# Refining a minibinder against 7,8-dihydroneopterin aldolase

The target is 7,8-dihydroneopterin aldolase from Mucilaginibacter.

Target sequence: MVKVALQGVKFFAYHGFYPEEQVLGNHFIIDVSVEFPQQHHYSDDEIAHTINYEQLYAMVDTEMCHTRKLLETVVQGIIDRVKVAYTFAEIIKVSITKQNPPLAGEVAASFIQITYHKPNDDLQ

Starting binder sequence: SRERRRRSRRLRREFHRYVSRLPEKYENGTLTREDVDELRDIYVYLKRNGILSRNQIERMEKLIEKLKEGVQ

Here is the predicted structure of the unmutated complex.
């Protein structure tokens, strides 16, 4: 298995359930990882045999530009883009961290993660 | 104190009344990113605790006055 990841991708964005959140904005951190079987020996140094970090970032950036109420919706949107772009991916993990969320308690950050597992052919 | 609690509740109401102006004030430079971050942090503190310190009240008042700034 090969794992390719972007870690700690920082955004200022307007996601939030409360209307004032969507006006104030907040700081978010995105982590994304993709796992797939190694089908090539990487001594040939070819990008077609791996995942392009720049394309992965562009998918994340695109979804972060669409303001959502639920952080789960943002994360699901990123997973769906990656799944379509890299059909060979077996595991896709995407997380979003919202700094200083507007909760009654003292909470440094809130965290949502969704993990996609490619369906097993035997389960058809 | 009771006075600080009353002023804090008033500032929460004023914030909700004027916050819709924030995108305009940010885009035209009336509010800096630092101002927006500070306003967000004070608001989160207020929602969490129900009362602001005297310094937070004074600062939030100034930030809300920037939101009230208009052409008339």
């Amino acid at each position: 298995m090969v794992k390719v990841a972007l870690q700690g991708v920082k955004f200022f964005a307007y996601h939030g359930f409360y209307p004032e959140e969507q006006v104030l904005g907040n700081h978010f951190i995105i982590d994304v990882s993709v796992e797939f079987p190694q089908q090539h020996h990487y001594s040939d140094d070819e990008i077609a045999h791996t995942i392009n970090y720049e394309q992965l970032y562009a998918m994340v950036d695109t979804e972060m530009c669409h303001t959502r109420k639920l952080l789960e919706t943002v994360v699901q949107g990123i997973i769906d883009r990656v799944k379509v772009a890299y059909t060979f991916a077996e595991i896709i993990k995407v997380s979003i961290t919202k700094q200083n969320p507007p909760l009654a308690g003292e909470v440094a950050a809130s965290f949502i993660q969704i993990t996609y597992h490619k369906p097993n052919d035997d389960l058809q | 104190s009771r006075e600080r609690r009353r002023r804090s509740r008033r500032l929460r109401r004023e914030f909700h009344r004027y916050v819709s102006r924030l995108p305009e004030k940010y885009e035209n430079g009336t509010l800096t990113r630092e101002d927006v971050d500070e306003l967000r942090d004070i608001y989160v503190y207020l929602k969490r605790n129900g009362i602001l310190s005297r310094n937070q009240i004074e600062r939030m008042e100034k930030l809300i006055e920037k939101l009230k700034e208009g052409v008339q």

All structures and effects on binding described here are computed by a prediction model, not measured.

## Step 1: R40->K/R48->A

Making R40->K/R48->A in the binder's second helix leaves predicted binding about unchanged. R40 originally lies against target L24 and N26, hydrogen-bonding to the latter, while R48 rests on target A104, G105 and E106. The variant docks differently: K40 meets target Y14 and Q22 and bonds to the Q22 backbone, and A48 finds no lasting partner. The new contacts may offset the lost ones. The starting design remains the baseline.

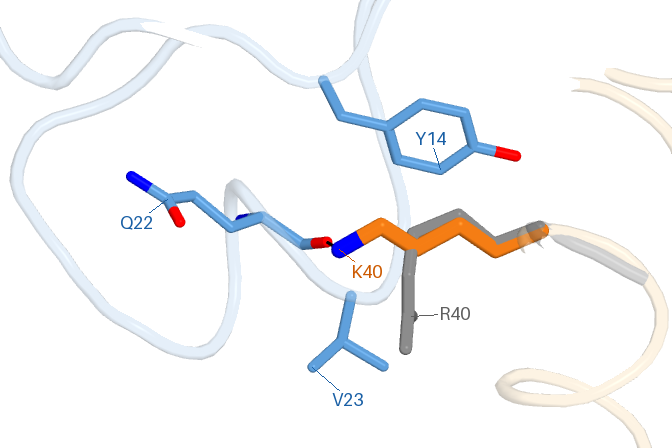
R40->K near target Y14, Q22 and V23, with the old binder overlaid on the new pose, the old side chain gray, the new one orange and target residues blue. Only one of the repeated predictions is pictured each time, with dashes for its possible hydrogen bonds; some don't hold up in repeat predictions, and the text doesn't count them.

## Step 2: K47->M/R48->L

The pair K47->M/R48->L is predicted to impair binding. In the baseline, K47 only grazes target Y18, E20 and P102, and R48 lies along the target loop from A104 to E106. With both charged side chains made hydrophobic, the model cannot place the binder reliably. Neither replacement can be blamed alone.

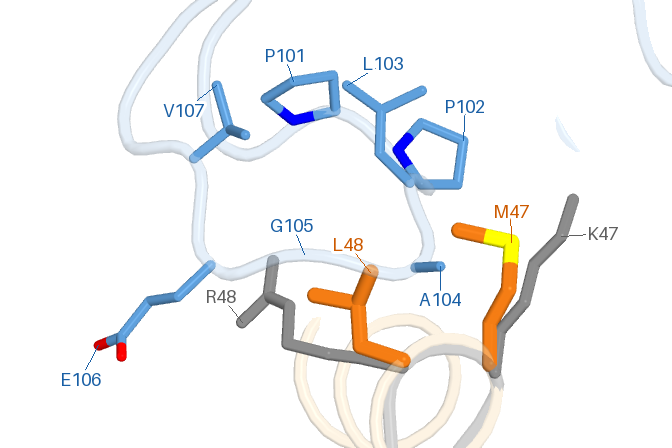
K47->M/R48->L overlaid on the baseline pose, beside target residues P101 to V107.

## Step 3: L22->Y

L22->Y, in the first helix, is inferior by the score. The leucine makes a hydrophobic contact with target L24, whereas the variant has no dependable pose. A larger, more polar ring may fit that spot poorly.

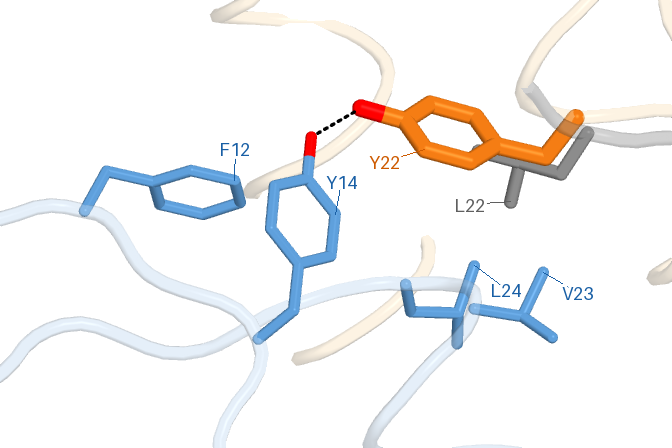
L22->Y with target F12, Y14, V23 and L24.

## Step 4: V19->E

Predicted binding is reduced by V19->E. This first-helix valine sits against target V23, and with glutamate the docking becomes uncertain. Putting a charge against a nonpolar side chain is a plausible cost.

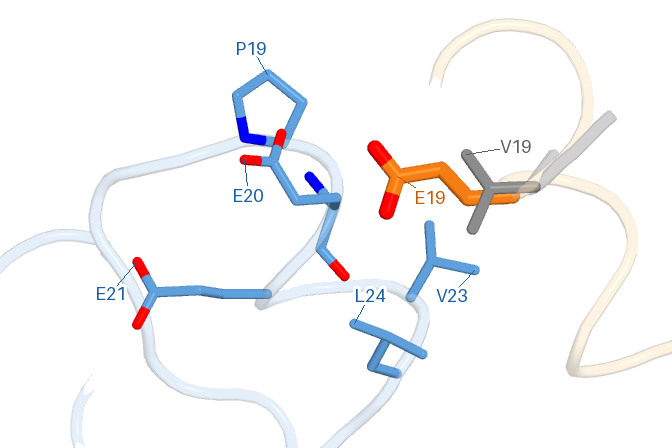
V19->E overlaid on the baseline pose, near target P19, E20, E21, V23 and L24.

## Step 5: L39->M

L39->M, in the second helix, is predicted to be harmless but brings no gain. L39 touches target L24. Methionine is similarly hydrophobic, although the variant's placement is too doubtful to show that the contact survives. The baseline keeps leucine.

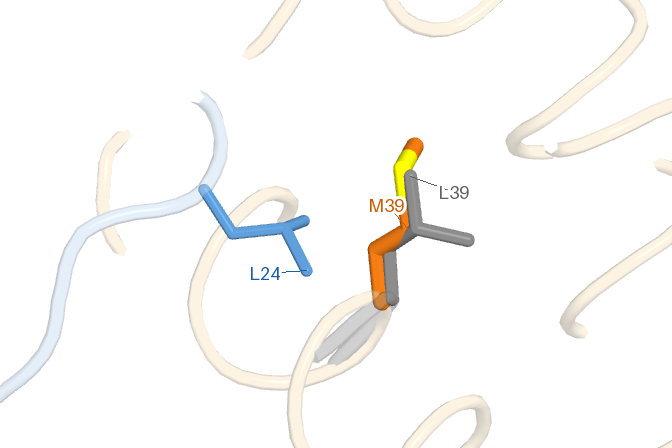
L39->M beside target L24.

## Step 6: R40->K/K47->D

With R40->K/K47->D, the design is less likely to bind, by the model. R40 contacts target L24 and N26 in the baseline, and K47 brushes target Y18, E20 and P102; the variant has no clear docking position. Because K40 is tolerated in step 1, suspicion falls on D47, which might repel target E20, but it is not tested alone.

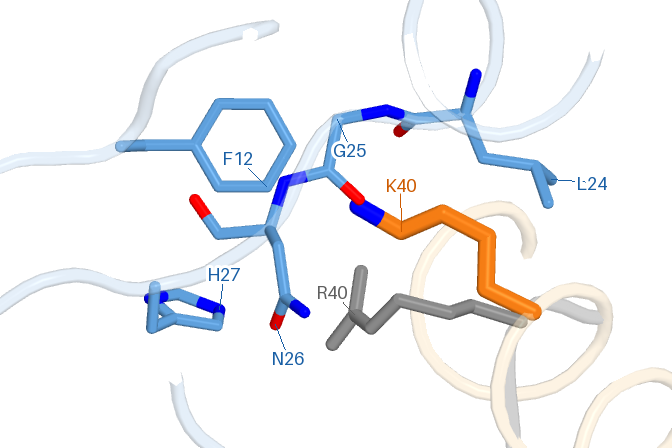
R40->K overlaid on the baseline pose, with target F12 and L24 to H27.

## Step 7: P23->D/L39->W

The combination P23->D/L39->W is predicted to be harmful. Binder P23 and L39 cover target V23 and L24, respectively, and no trustworthy pose emerges once they are replaced. Either the added charge or the bulky ring could disturb this hydrophobic patch.

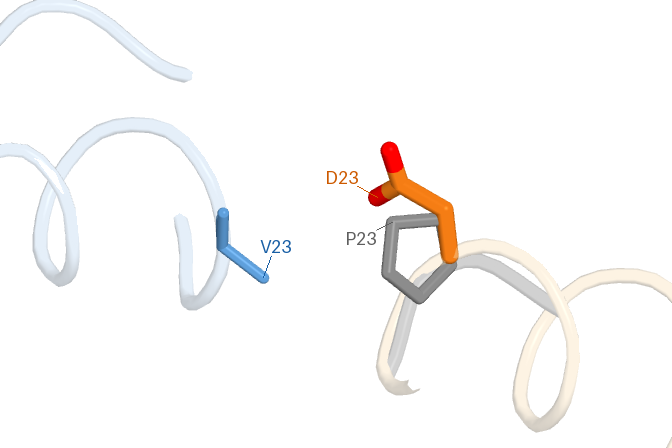
P23->D overlaid on the baseline pose, next to target V23.

## Step 8: V19->Y

After V19->Y, predicted binding is essentially unchanged. Tyrosine preserves valine's contact with target V23 and also reaches target P19 and E20. The position seems to accept an uncharged ring more readily than glutamate, yet a wider footprint earns nothing, and the replacement is not kept.

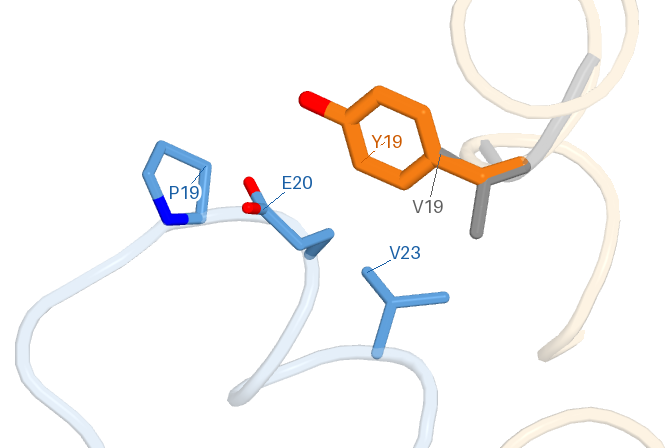
V19->Y with target P19, E20 and V23.

## Step 9: D41->N

D41->N comes out roughly level with the baseline by the score. The second-helix aspartate hydrogen-bonds to target N100. Asparagine could do so without a charge, but the pose is too uncertain to tell. The starting design is still the baseline.

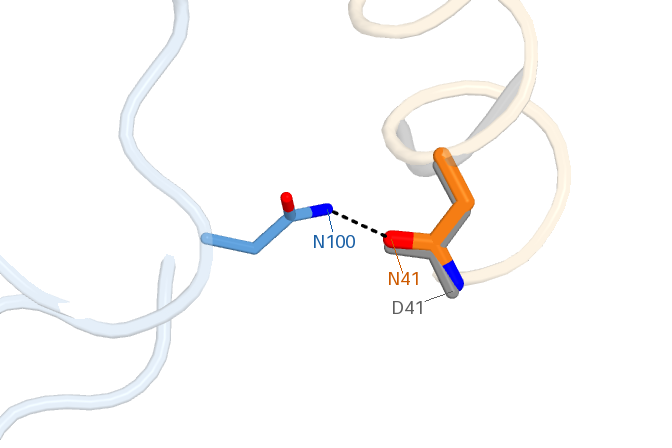
D41->N beside target N100.

## Step 10: K47->R

K47->R is predicted to improve binding greatly. Where lysine hardly reaches the target, arginine lies against target Y18 and P102 and hydrogen-bonds to Y18. Its longer reach and flat guanidinium group probably suit these ring-shaped residues.

The interface also shifts elsewhere. Binder H16 now touches target P19 and bonds to target E20, which binder V19 also reaches. Binder R33 leaves target F12, and the hydrogen bonds from binder D37 to target H27 and from binder R40 to target N26 disappear. This design becomes the baseline.

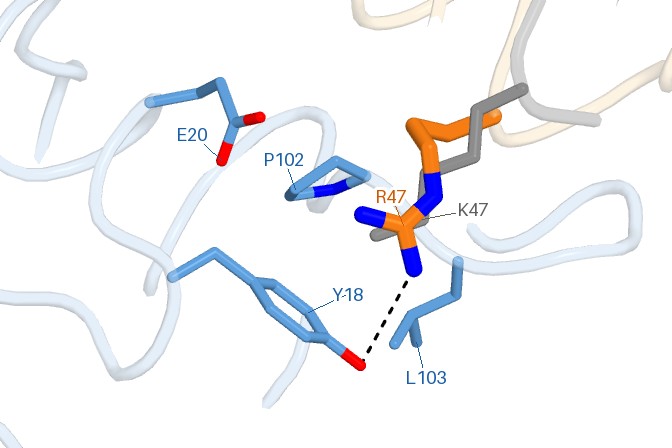
K47->R with target Y18, E20, P102 and L103.

## Step 11: R40->D

Predicted binding is sharply reduced by R40->D. In the new baseline, R40 rests on target F12 and L24 and hydrogen-bonds to the backbone of target L24 and G25. Aspartate is short and cannot donate such bonds, which may be why the model finds no convincing pose.

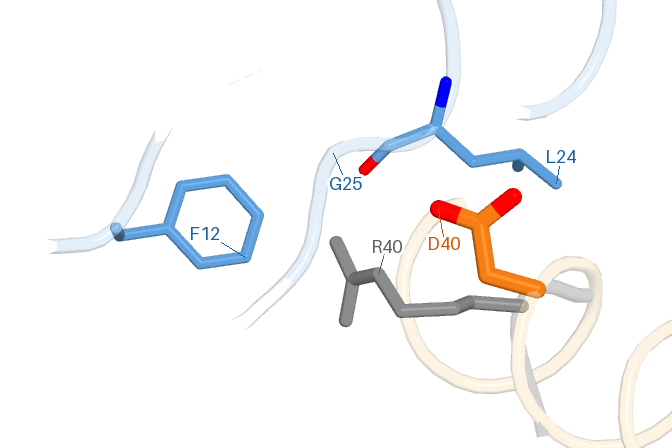
R40->D overlaid on the baseline pose, near target F12, L24 and G25.

## Step 12: F15->Y/R47->E

The variant F15->Y/R47->E is far inferior by the score. Baseline F15 lies on target E20 and L24, and R47 engages target Y18 and P102; the variant cannot be placed with confidence. Reversing the charge at binder position 47 is the likelier cause, echoing step 6, though the new hydroxyl at position 15 may contribute.

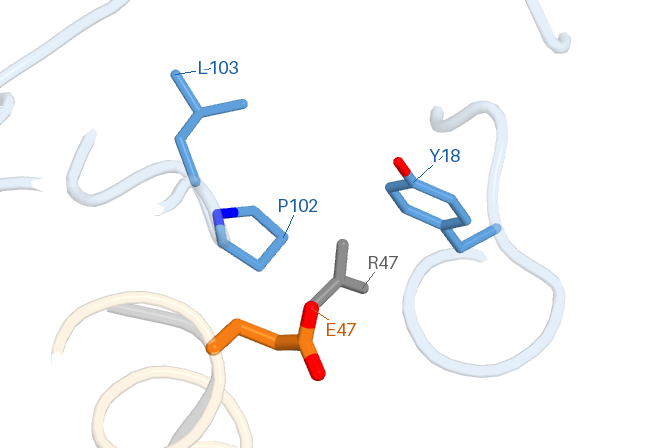
R47->E overlaid on the baseline pose, with target Y18, P102 and L103.

## Step 13: R40->M

R40->M makes the design much less likely to bind, by the model. Methionine could in principle imitate arginine's nonpolar contact with target F12 and L24, but it cannot supply the hydrogen bonds to the target backbone. No settled pose results, suggesting that a long hydrophobic side chain is insufficient here.

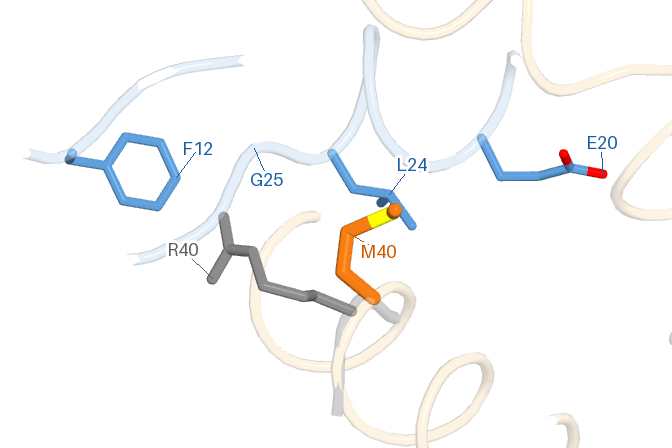
R40->M overlaid on the baseline pose, among target F12, E20, L24 and G25.

## Step 14: R40->E

R40->E is predicted to be very harmful. Glutamate reaches farther than aspartate, yet it too lacks arginine's donors for the backbone of target L24 and G25, and the docking is again unresolved. Together with the earlier tolerance of lysine, in a different pose, this points to a need for a positively charged donor. R40 stays.

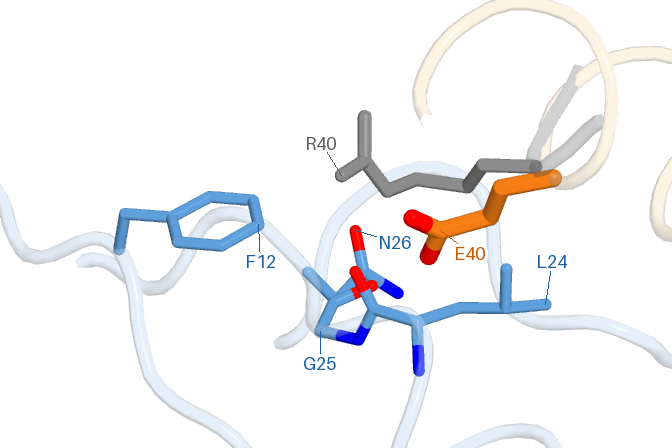
R40->E overlaid on the baseline pose, near target F12 and L24 to N26.

## Step 15: R48->Q/N49->R

Together, R48->Q/N49->R are predicted to be helpful. Baseline R48 hydrogen-bonds to target N100 and the backbone of target V107. Q48 bonds to the backbone of target P101 and V107, keeps the main-chain bond with target G105 and sits snugly against that glycine. Meanwhile, N49 only skims target E106, whereas R49 lies against it and forms a salt bridge.

Binder V44 loses its contact with target P102. Either the altered bonding or the new charge pair could explain the gain, and both replacements enter the baseline.

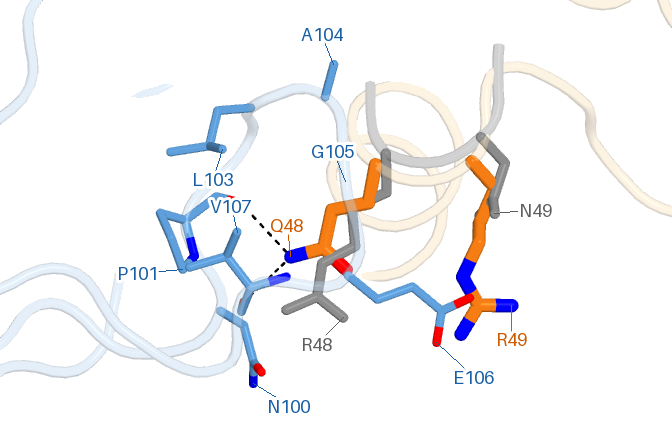
R48->Q/N49->R with target N100, P101 and L103 to V107.

## Step 16: V44->I

The replacement V44->I is superior by the score. Both side chains rest on target N100, and binder Q48 gives up its close packing against target G105. The extra methyl group may fill space better, but the contacts do not explain the gain. I44 is carried forward.

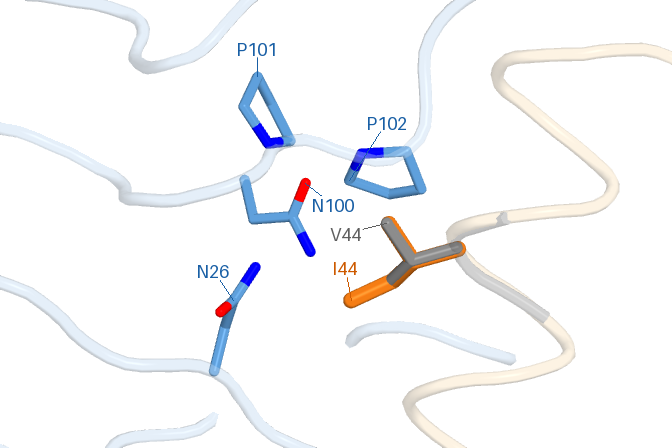
V44->I with target N26, N100, P101 and P102.

## Step 17: R47->M

R47->M leaves predicted binding about the same. In this baseline, R47 lies on target Y18 and P102 without its earlier hydrogen bond, and methionine touches the same two residues. Packing therefore seems to matter more here than positive charge. The baseline retains arginine.

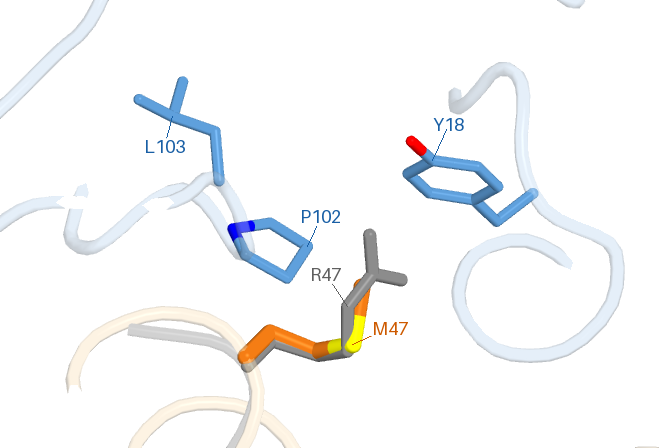
R47->M beside target Y18, P102 and L103.

## The resulting design

The best design carries V44->I/K47->R/R48->Q/N49->R. Its predicted binding is greatly improved over the start, and its interface is modelled with confidence.

Final binder sequence: SRERRRRSRRLRREFHRYVSRLPEKYENGTLTREDVDELRDIYIYLRQRGILSRNQIERMEKLIEKLKEGVQ

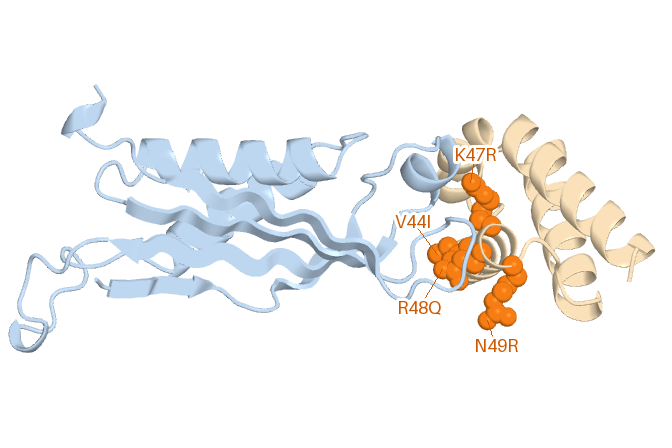
The whole final complex, with the target pale blue, the binder pale orange and side chains that differ from the start as orange spheres.

## What this target wants from a binder

The predictions favor nonpolar cover for target V23 and L24, supplied by binder F15, V19, L22, P23, L39 and Y43, with binder H16 hydrogen-bonding to target E20 nearby. They strongly favor arginine at binder position 40, where it bonds to the backbone of target L24 and G25.

Binder position 47 appears to need a long side chain that spans target Y18 and P102: arginine gives the large predicted gain, and methionine serves about equally in the final setting. Along the target loop from N100 to V107, the model prefers isoleucine to valine at binder position 44. It also favors binder Q48 and R49 as a pair, one bonding to the loop's backbone and the other pairing with target E106.

The predictions argue against acids or methionine at binder position 40, glutamate at 19 and tyrosine at 22. Acids at 47, P23->D/L39->W and K47->M/R48->L also look unfavorable, although that evidence comes only from paired replacements.